# Reshaping a Two-Helix Binder Against Glutaredoxin

Target, glutaredoxin: MSDFDQVPGEEPQVDERPRVTVYVKPSGKGLPVCQGCKATLRKLDEAGIPHNKIIVHDDHLELIDELKREATALGVACEMPFVHVYYPATTDETTWFGYQPDKINKLKEDHS

Starting binder: MEDEDEEYELEELARIYRALLAAFRALIEALQENKGDDGRIILYQVMYFRIWREYRKLAKKLRKKKRAA

Co-folded model of the target and the binder:
Amino acid sequence: MSDFDQVPGEEPQVDERPRVTVYVKPSGKGLPVCQGCKATLRKLDEAGIPHNKIIVHDDHLELIDELKREATALGVACEMPFVHVYYPATTDETTWFGYQPDKINKLKEDHS
Amino acid sequence: MEDEDEEYELEELARIYRALLAAFRALIEALQENKGDDGRIILYQVMYFRIWREYRKLAKKLRKKKRAA
């Protein structure tokens, strides 16, 4: 019953879990199925890994250019999905293209 | 020579890049949490990738200078 709003202050809200962003092709009727996108999103969901999804449309020309540059840097084809992981605790970042379940499995270890 | 000054300047630039990347991540996350303005999220993500690429080049250069020393 007591109301003790003594100090309007910040509470510590530190989330050190990796930040995951998945770039996917558009989906829907009349569009090709991106199987790698579908498998990646399902595996992340099954592993309980929070993630953001960004749908990369054909008119997102500059973003597509950046993704192509990343694929070139990795020495691979620019085949979706693109996955970007940021680790707040270490400020490290890692990326990959395509469905890579071994990398998602490692990501699950880092979430626990 | 001036190798010590160059390394110090590169380390300061790296620190600035990390702060800028953190700011862009926070901005993108805030936009996604509120309403998701896809146009601004896409723009800021493009800017983030460009800054991140430059930071990786800088970090690689610093790693090489530390090994050579």
């Amino acid at each position: 019953m007591s109301d003790f709003d003594q100090v309007p202050g910040e509470e510590p809200q530190v989330d050190e879990r990796p930040r995951v962003t998945v770039y996917v092709k558009p989906s829907g009727k009349g569009l090709p199925v991106c199987q790698g996108c579908k498998a990646t999103l399902r595996k992340l969901d099954e592993a309980g890994i929070p993630h953001n999804k960004i749908i990369v449309h054909d008119d997102h020309l500059e973003l597509i250019d950046e993704l192509k540059r990343e694929a070139t840097a990795l020495g691979v084809a620019c085949e979706m999905p693109f996955v970007h992981v940021y680790y707040p605790a270490t400020t490290d970042e890692t990326t990959w293209f395509g469905y890579q379940p071994d990398k998602i499995n490692k990501l699950k270890e880092d979430h626990s | 020579m001036e190798d010590e000054d160059e390394e110090y300047e590169l380390e300061e630039l790296a620190r600035i890049y990390r702060a800028l990347l953190a700011a862009f991540r926070a901005l993108i996350e805030a936009l996604q949490e509120n309403k998701g303005d896809d146009g601004r999220i896409i723009l800021y993500q493009v800017m983030y990738f460009r800054i991140w690429r430059e930071y990786r080049k800088l970090a690689k250069k610093l790693r090489k200078k530390k090994r050579a020393a």

Everything said here about structure and binding was computed, and none of it was measured in a laboratory.

## Step 1: R25I, Q45I, R50L

The starting design served as the first reference, meaning the best design so far. Three mutations replaced polar side chains with greasy ones. In helix 1, binder R25 hydrogen-bonded to and packed on target Y86 and formed a salt bridge with E93. In helix 2, Q45 hydrogen-bonded to and packed on Y23, and R50 paired with E66.

Given R25I, Q45I and R50L, the binder was expected to bind the target much worse. The model found no dependable placement for the new side chains. A likely reason is that isoleucine and leucine cannot replace salt bridges to acidic E93 and E66. The reference stayed as it was.

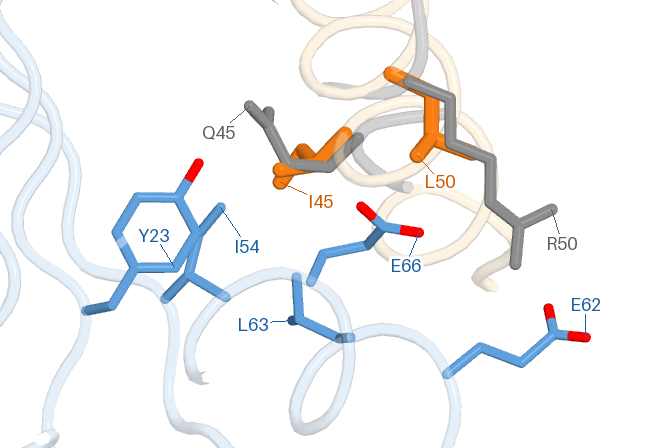
Q45I and R50L near target Y23, L63 and E66, with the old side chains gray, the new ones orange and the target's residues blue. Only one of the repeated predictions is pictured each time, with dashes for its possible hydrogen bonds; the text counts only contacts that most of the models share.

## Step 2: Q32R

Binder Q32, in helix 1, hydrogen-bonded to target N52 and packed against it. The mutation put a longer, positively charged side chain there.

Following Q32R, the modelled complex showed improved binding, and the mutation was carried forward. R32 still packed on N52 but lost the hydrogen bond. Elsewhere, Y48 shifted its packing from H84 to E93, while F49 gained H84 and let go of E66 and L67. These mixed changes do not clearly explain the gain.

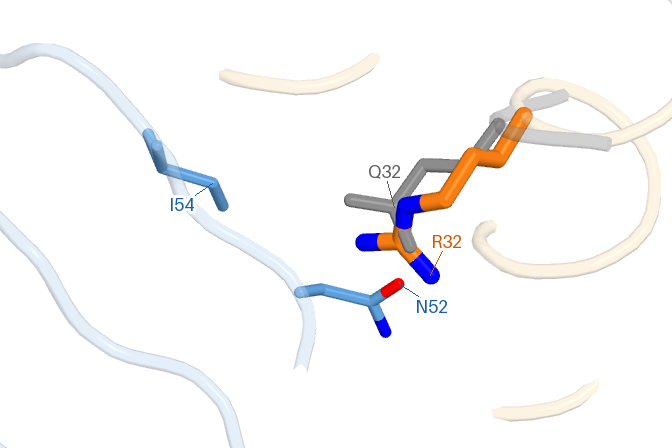
Q32R beside target N52 and I54.

## Step 3: I42L, Q45H

Both mutations fell in helix 2. Binder I42 packed on target H60 and L63. Q45 hydrogen-bonded to Y23 and packed on Y23 and I54.

Summary line: I42L with Q45H and predicted binding to the target. Direction: steeply downward. No reliable arrangement emerged for either new residue. Histidine is bulkier than glutamine and may have fitted poorly beside Y23, but the two mutations were not separated. Neither was kept.

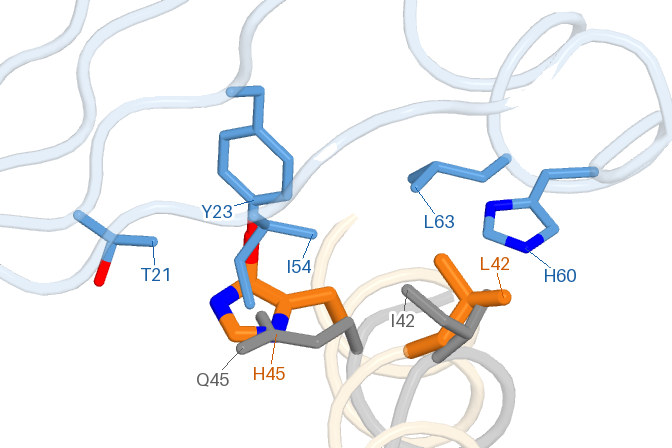
I42L and Q45H near target Y23, I54, H60 and L63.

## Step 4: R25Q, R32A

This step changed two helix 1 arginines. Binder R25 still held target Y86 and E93, and R32, gained in step 2, packed on N52.

Here R25Q with R32A was predicted to lower binding sharply, so the reference did not change. The new contacts could not be read with confidence. Neutral glutamine cannot form a salt bridge with E93, and alanine offers little surface to N52, so either loss may have contributed.

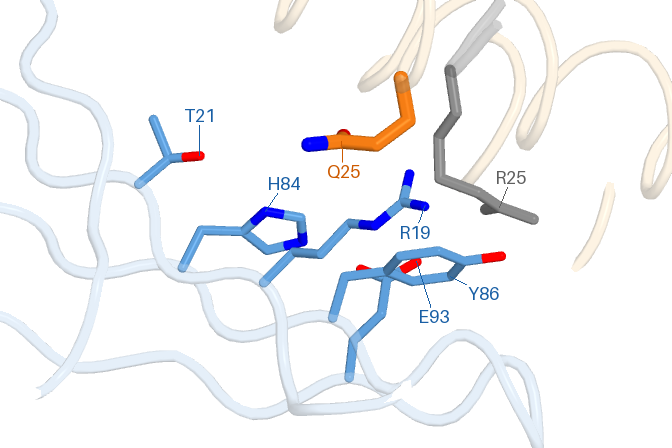
R25Q near target Y86 and E93.

## Step 5: I28E

Binder I28, in helix 1, made no steady contact with the target. The mutation exchanged a greasy side chain for an acidic one.

The predicted effect of I28E on binding, judged against the reference, was a large reduction. The reference kept I28. The model gave no trustworthy position for E28, and since the old residue touched nothing on the target, the contacts do not explain the drop.

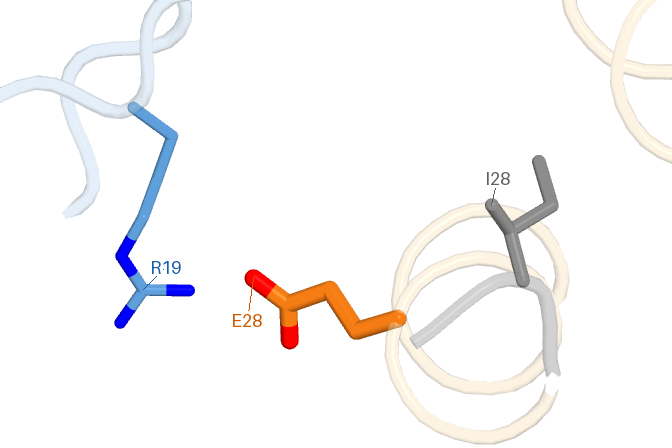
I28E laid onto the earlier design's pose, near target R19.

## Step 6: Y48F

Binder Y48, in helix 2, hydrogen-bonded to target E93 and packed on it. This single mutation removed only the hydroxyl group.

Given Y48F, the binder was expected to bind the target much worse, and the reference was retained. F48 packed on H84 instead. W52 picked up a hydrogen bond to E93, but R25 lost its own to Y86. The missing hydroxyl probably mattered, since phenylalanine's side chain cannot form the hydrogen bond to E93.

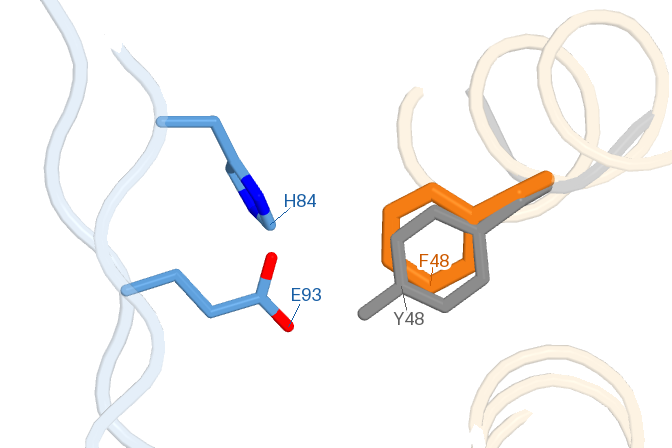
Y48F between target H84 and E93.

## Step 7: Y48F, R50L

The same tyrosine was changed again, now together with binder R50, one helical turn away or less. R50 formed salt bridges with target E62 and E66 and packed on E66; Y48 held E93.

Following Y48F and R50L, the modelled complex showed severely impaired binding, and both mutations were dropped. Neither new side chain settled into a believable position. Leucine cannot pair with the two glutamates, which plausibly added to the cost already predicted for Y48F alone.

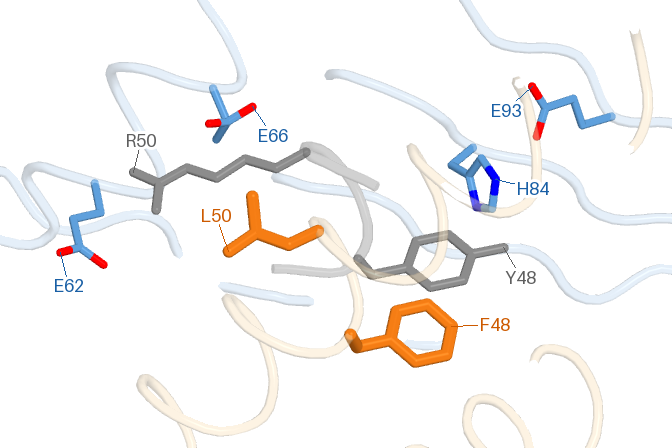
Y48F and R50L near target E62, E66, H84 and E93.

## Step 8: I41V

Binder I41, in helix 2, had no steady contact with the target. Valine is slightly smaller and equally greasy.

Summary line: I41V and predicted binding to the target. Direction: downward, though less steeply than in the other losses so far. The reference remained in place. V41 made only a faint contact with I54. Nearby, Y48 moved from E93 to H84, F49 exchanged H84 for E66, and W52 gained a hydrogen bond to E93. These shifts do not account for the loss.

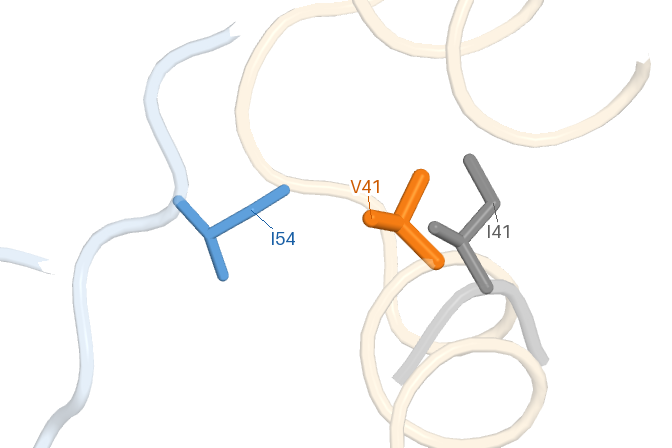
I41V near target I54.

## Step 9: I16L

Binder I16, in helix 1, also lacked a steady target contact. Leucine has the same size and greasiness but a different shape.

Here I16L was predicted to lower binding by a large margin, and I16 was kept. The model offered no usable view of L16, and the contacts leave the result unexplained.

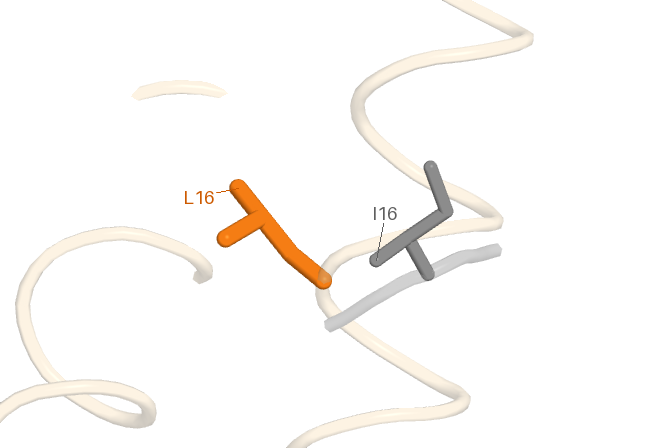
I16L laid onto the earlier design's pose, with no target residue close enough to be drawn.

## Step 10: R25K, R50K

Both mutations kept the positive charge. Binder R25 touched target Y86 and E93 from helix 1, and R50 paired with E62 and E66 from helix 2.

The predicted effect of R25K with R50K on binding, judged against the reference, was a large reduction. Both arginines stayed. No firm contacts could be assigned to the lysines. Charge alone seems not to have been enough, perhaps because lysine has a smaller polar group than arginine.

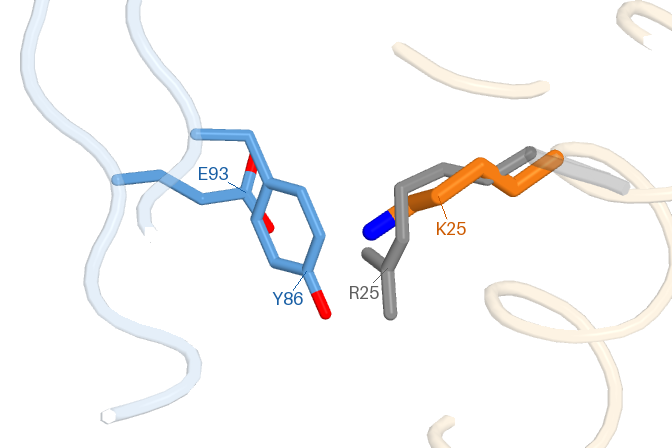
R25K near target Y86 and E93.

## Step 11: L20I, I28E, G36P

Binder L20 and I28, in helix 1, and G36, in the loop, all lacked steady target contacts. I28E returned here with two companions.

Given L20I, I28E and G36P, the binder was expected to bind the target better, and all three became part of the reference. The pose shifted. I20 packed on Y86, E28 brushed N52, and P36 packed on K53 and I55, with a backbone-to-backbone hydrogen bond to I55. Y17 gained packing on P88 and T91 and a hydrogen bond to P88's backbone, while R25 lost its contacts with Y86 and E93. The new loop and helix 1 contacts probably outweighed that loss, but the credit cannot be divided.

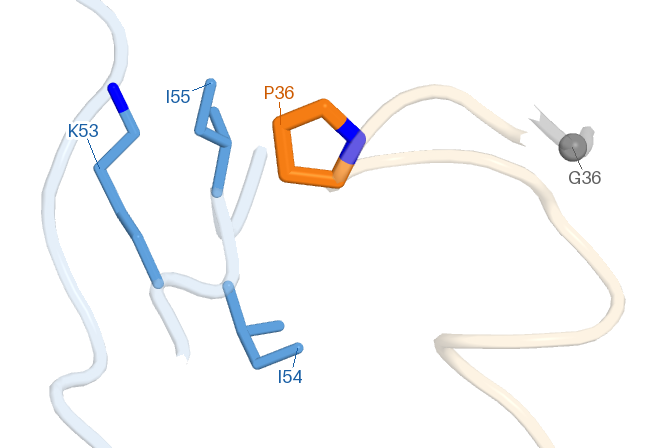
G36P near target K53, I54 and I55, with the old binder laid onto the new pose.

## Step 12: Y48H, R53K

In the shifted pose, binder Y48 packed on target H84. Also in helix 2, R53 paired with E66 and E70, although it lay close to the like-charged R69.

Following Y48H and R53K, the modelled complex showed badly impaired binding, and neither mutation was adopted. The new contacts could not be resolved. Histidine has a smaller aromatic ring than tyrosine, which may have weakened the packing on H84.

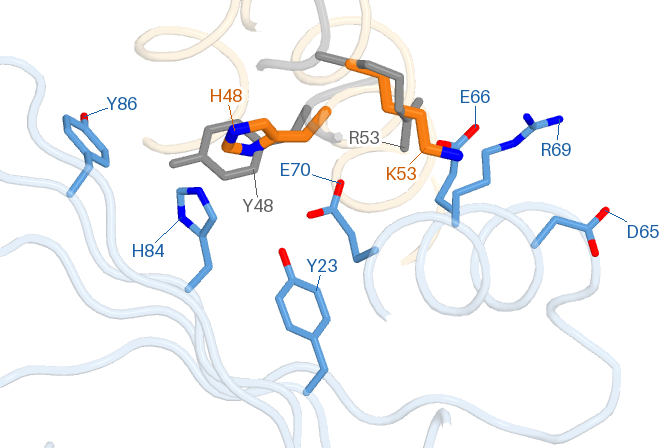
Y48H and R53K laid onto the earlier design's pose, near target E66, E70 and H84.

## Step 13: F24E, V46H, Y55N

Binder F24, in helix 1, packed on target R19 and Y86. In helix 2, V46 packed on E62 and L63, and Y55 packed on and hydrogen-bonded to T91.

Summary line: F24E, V46H and Y55N and predicted binding to the target. Direction: far downward. The reference was unchanged, and the model produced no dependable contacts for the replacements. All three were more polar or smaller than the originals, so lost greasy and aromatic packing is a reasonable suspect.

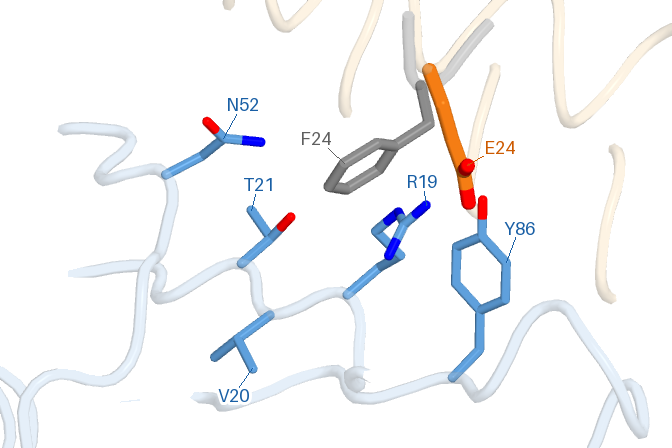
F24E laid onto the earlier design's pose, near target R19 and Y86.

## Step 14: L31F, Y48F, R53I

Binder L31, in helix 1, packed on target N52 and I54. Y48 packed on H84, and R53 formed salt bridges with E66 and E70.

Here L31F, Y48F and R53I were together predicted to lower binding greatly, so all three were set aside. Their contacts remained unclear. Isoleucine cannot pair with the glutamates, and phenylalanine may have been too bulky at position 31.

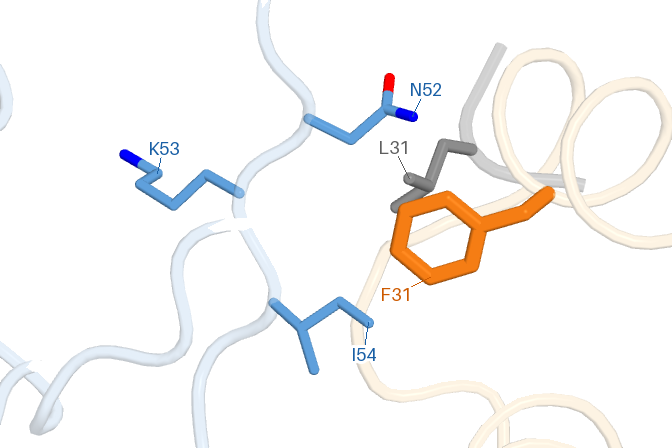
L31F near target N52, K53 and I54.

## Step 15: W52M, A59K

Both mutations lay in helix 2. Binder W52 packed on target H84, Y86 and E93, while A59 made no steady contact.

The predicted effect of W52M with A59K on binding, judged against the reference, was an improvement, and both were carried forward. M52 kept Y86 and E93 but lost H84. K59 hydrogen-bonded to T91 through both that residue's side chain and its backbone, while Y55 gave up its hydrogen bond there. E28 also gained a salt bridge with R19. The added polar contacts probably helped, though the two mutations were never tested apart.

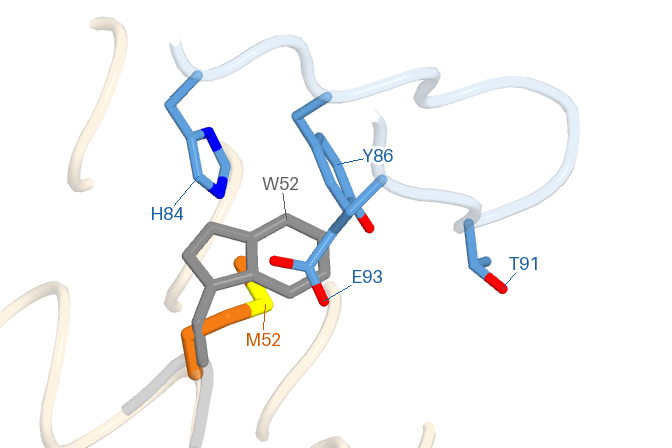
W52M near target H84, Y86, T91 and E93.

## Step 16: P36R, Y55H, R56K

Binder P36, in the loop, packed on target K53 and I55 and shared a backbone hydrogen bond with I55. In helix 2, Y55 packed on T91, and R56 paired with E70 and E93.

Given P36R, Y55H and R56K, the binder was expected to bind the target much worse, and the reference stood. R36 lost steady contact. H55 gained packing and a hydrogen bond with Y86, but K56 kept only E93. The lost loop contacts and E70 salt bridge probably outweighed the gains.

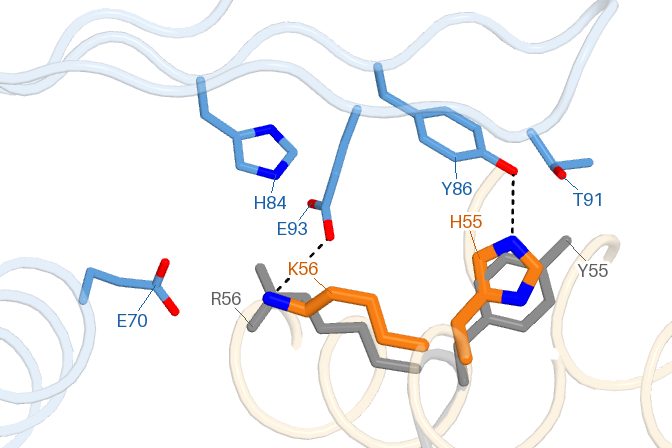
Y55H and R56K near target E70, Y86, T91 and E93.

## The final design

The best design overall was the reference from step 15. It carried L20I, I28E, Q32R, G36P, W52M and A59K, and was predicted to bind far better than the starting design.

Final binder: MEDEDEEYELEELARIYRAILAAFRALEEALRENKPDDGRIILYQVMYFRIMREYRKLKKKLRKKKRAA

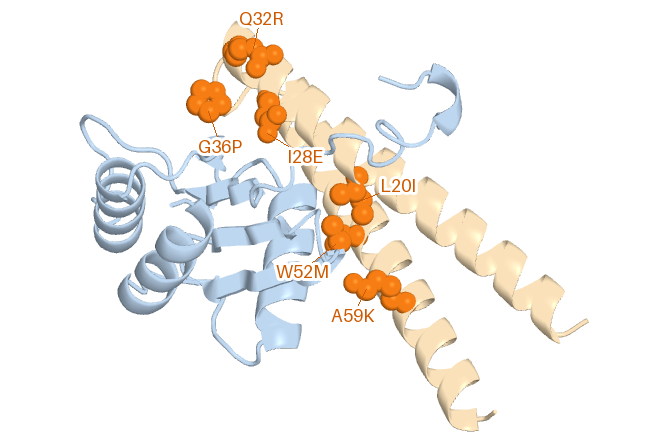
The whole final complex, with the target pale blue, the binder pale orange and side chains that differ from the start as orange spheres.

## What this target wants from a binder

The predictions favored a greasy core flanked by charge. In the final model, binder F49 sat among target Y23, L63, L67 and F82, with I42 and V46 alongside on L63. F24 packed on R19 and Y86, while L27 and L31 covered N52. Greasy or aromatic side chains suit these positions. Polar replacements at 24 and 46 fared badly, but only in company.

Around that core, arginines at 50, 53 and 56 faced the acidic residues E66, E70 and E93. Every replacement tried there, lysine included, came with a large predicted loss, always alongside other mutations. Q45, beside Y23, carries the same doubt. Y48 gives the firmest warning: removing its hydroxyl was costly even alone.

At the edges, proline at 36 suited K53 and I55, and lysine at 59 suited T91, though both arrived in groups. Q32R helped by itself, but the final model showed no steady contact for it.

Finally, context and quiet positions matter. I28E was harmful alone yet belonged to a favorable trio, and R25's contacts proved dispensable once the pose shifted. I16L and I41V were predicted to hurt although neither original residue held the target steadily, so a lack of contact is no licence to mutate.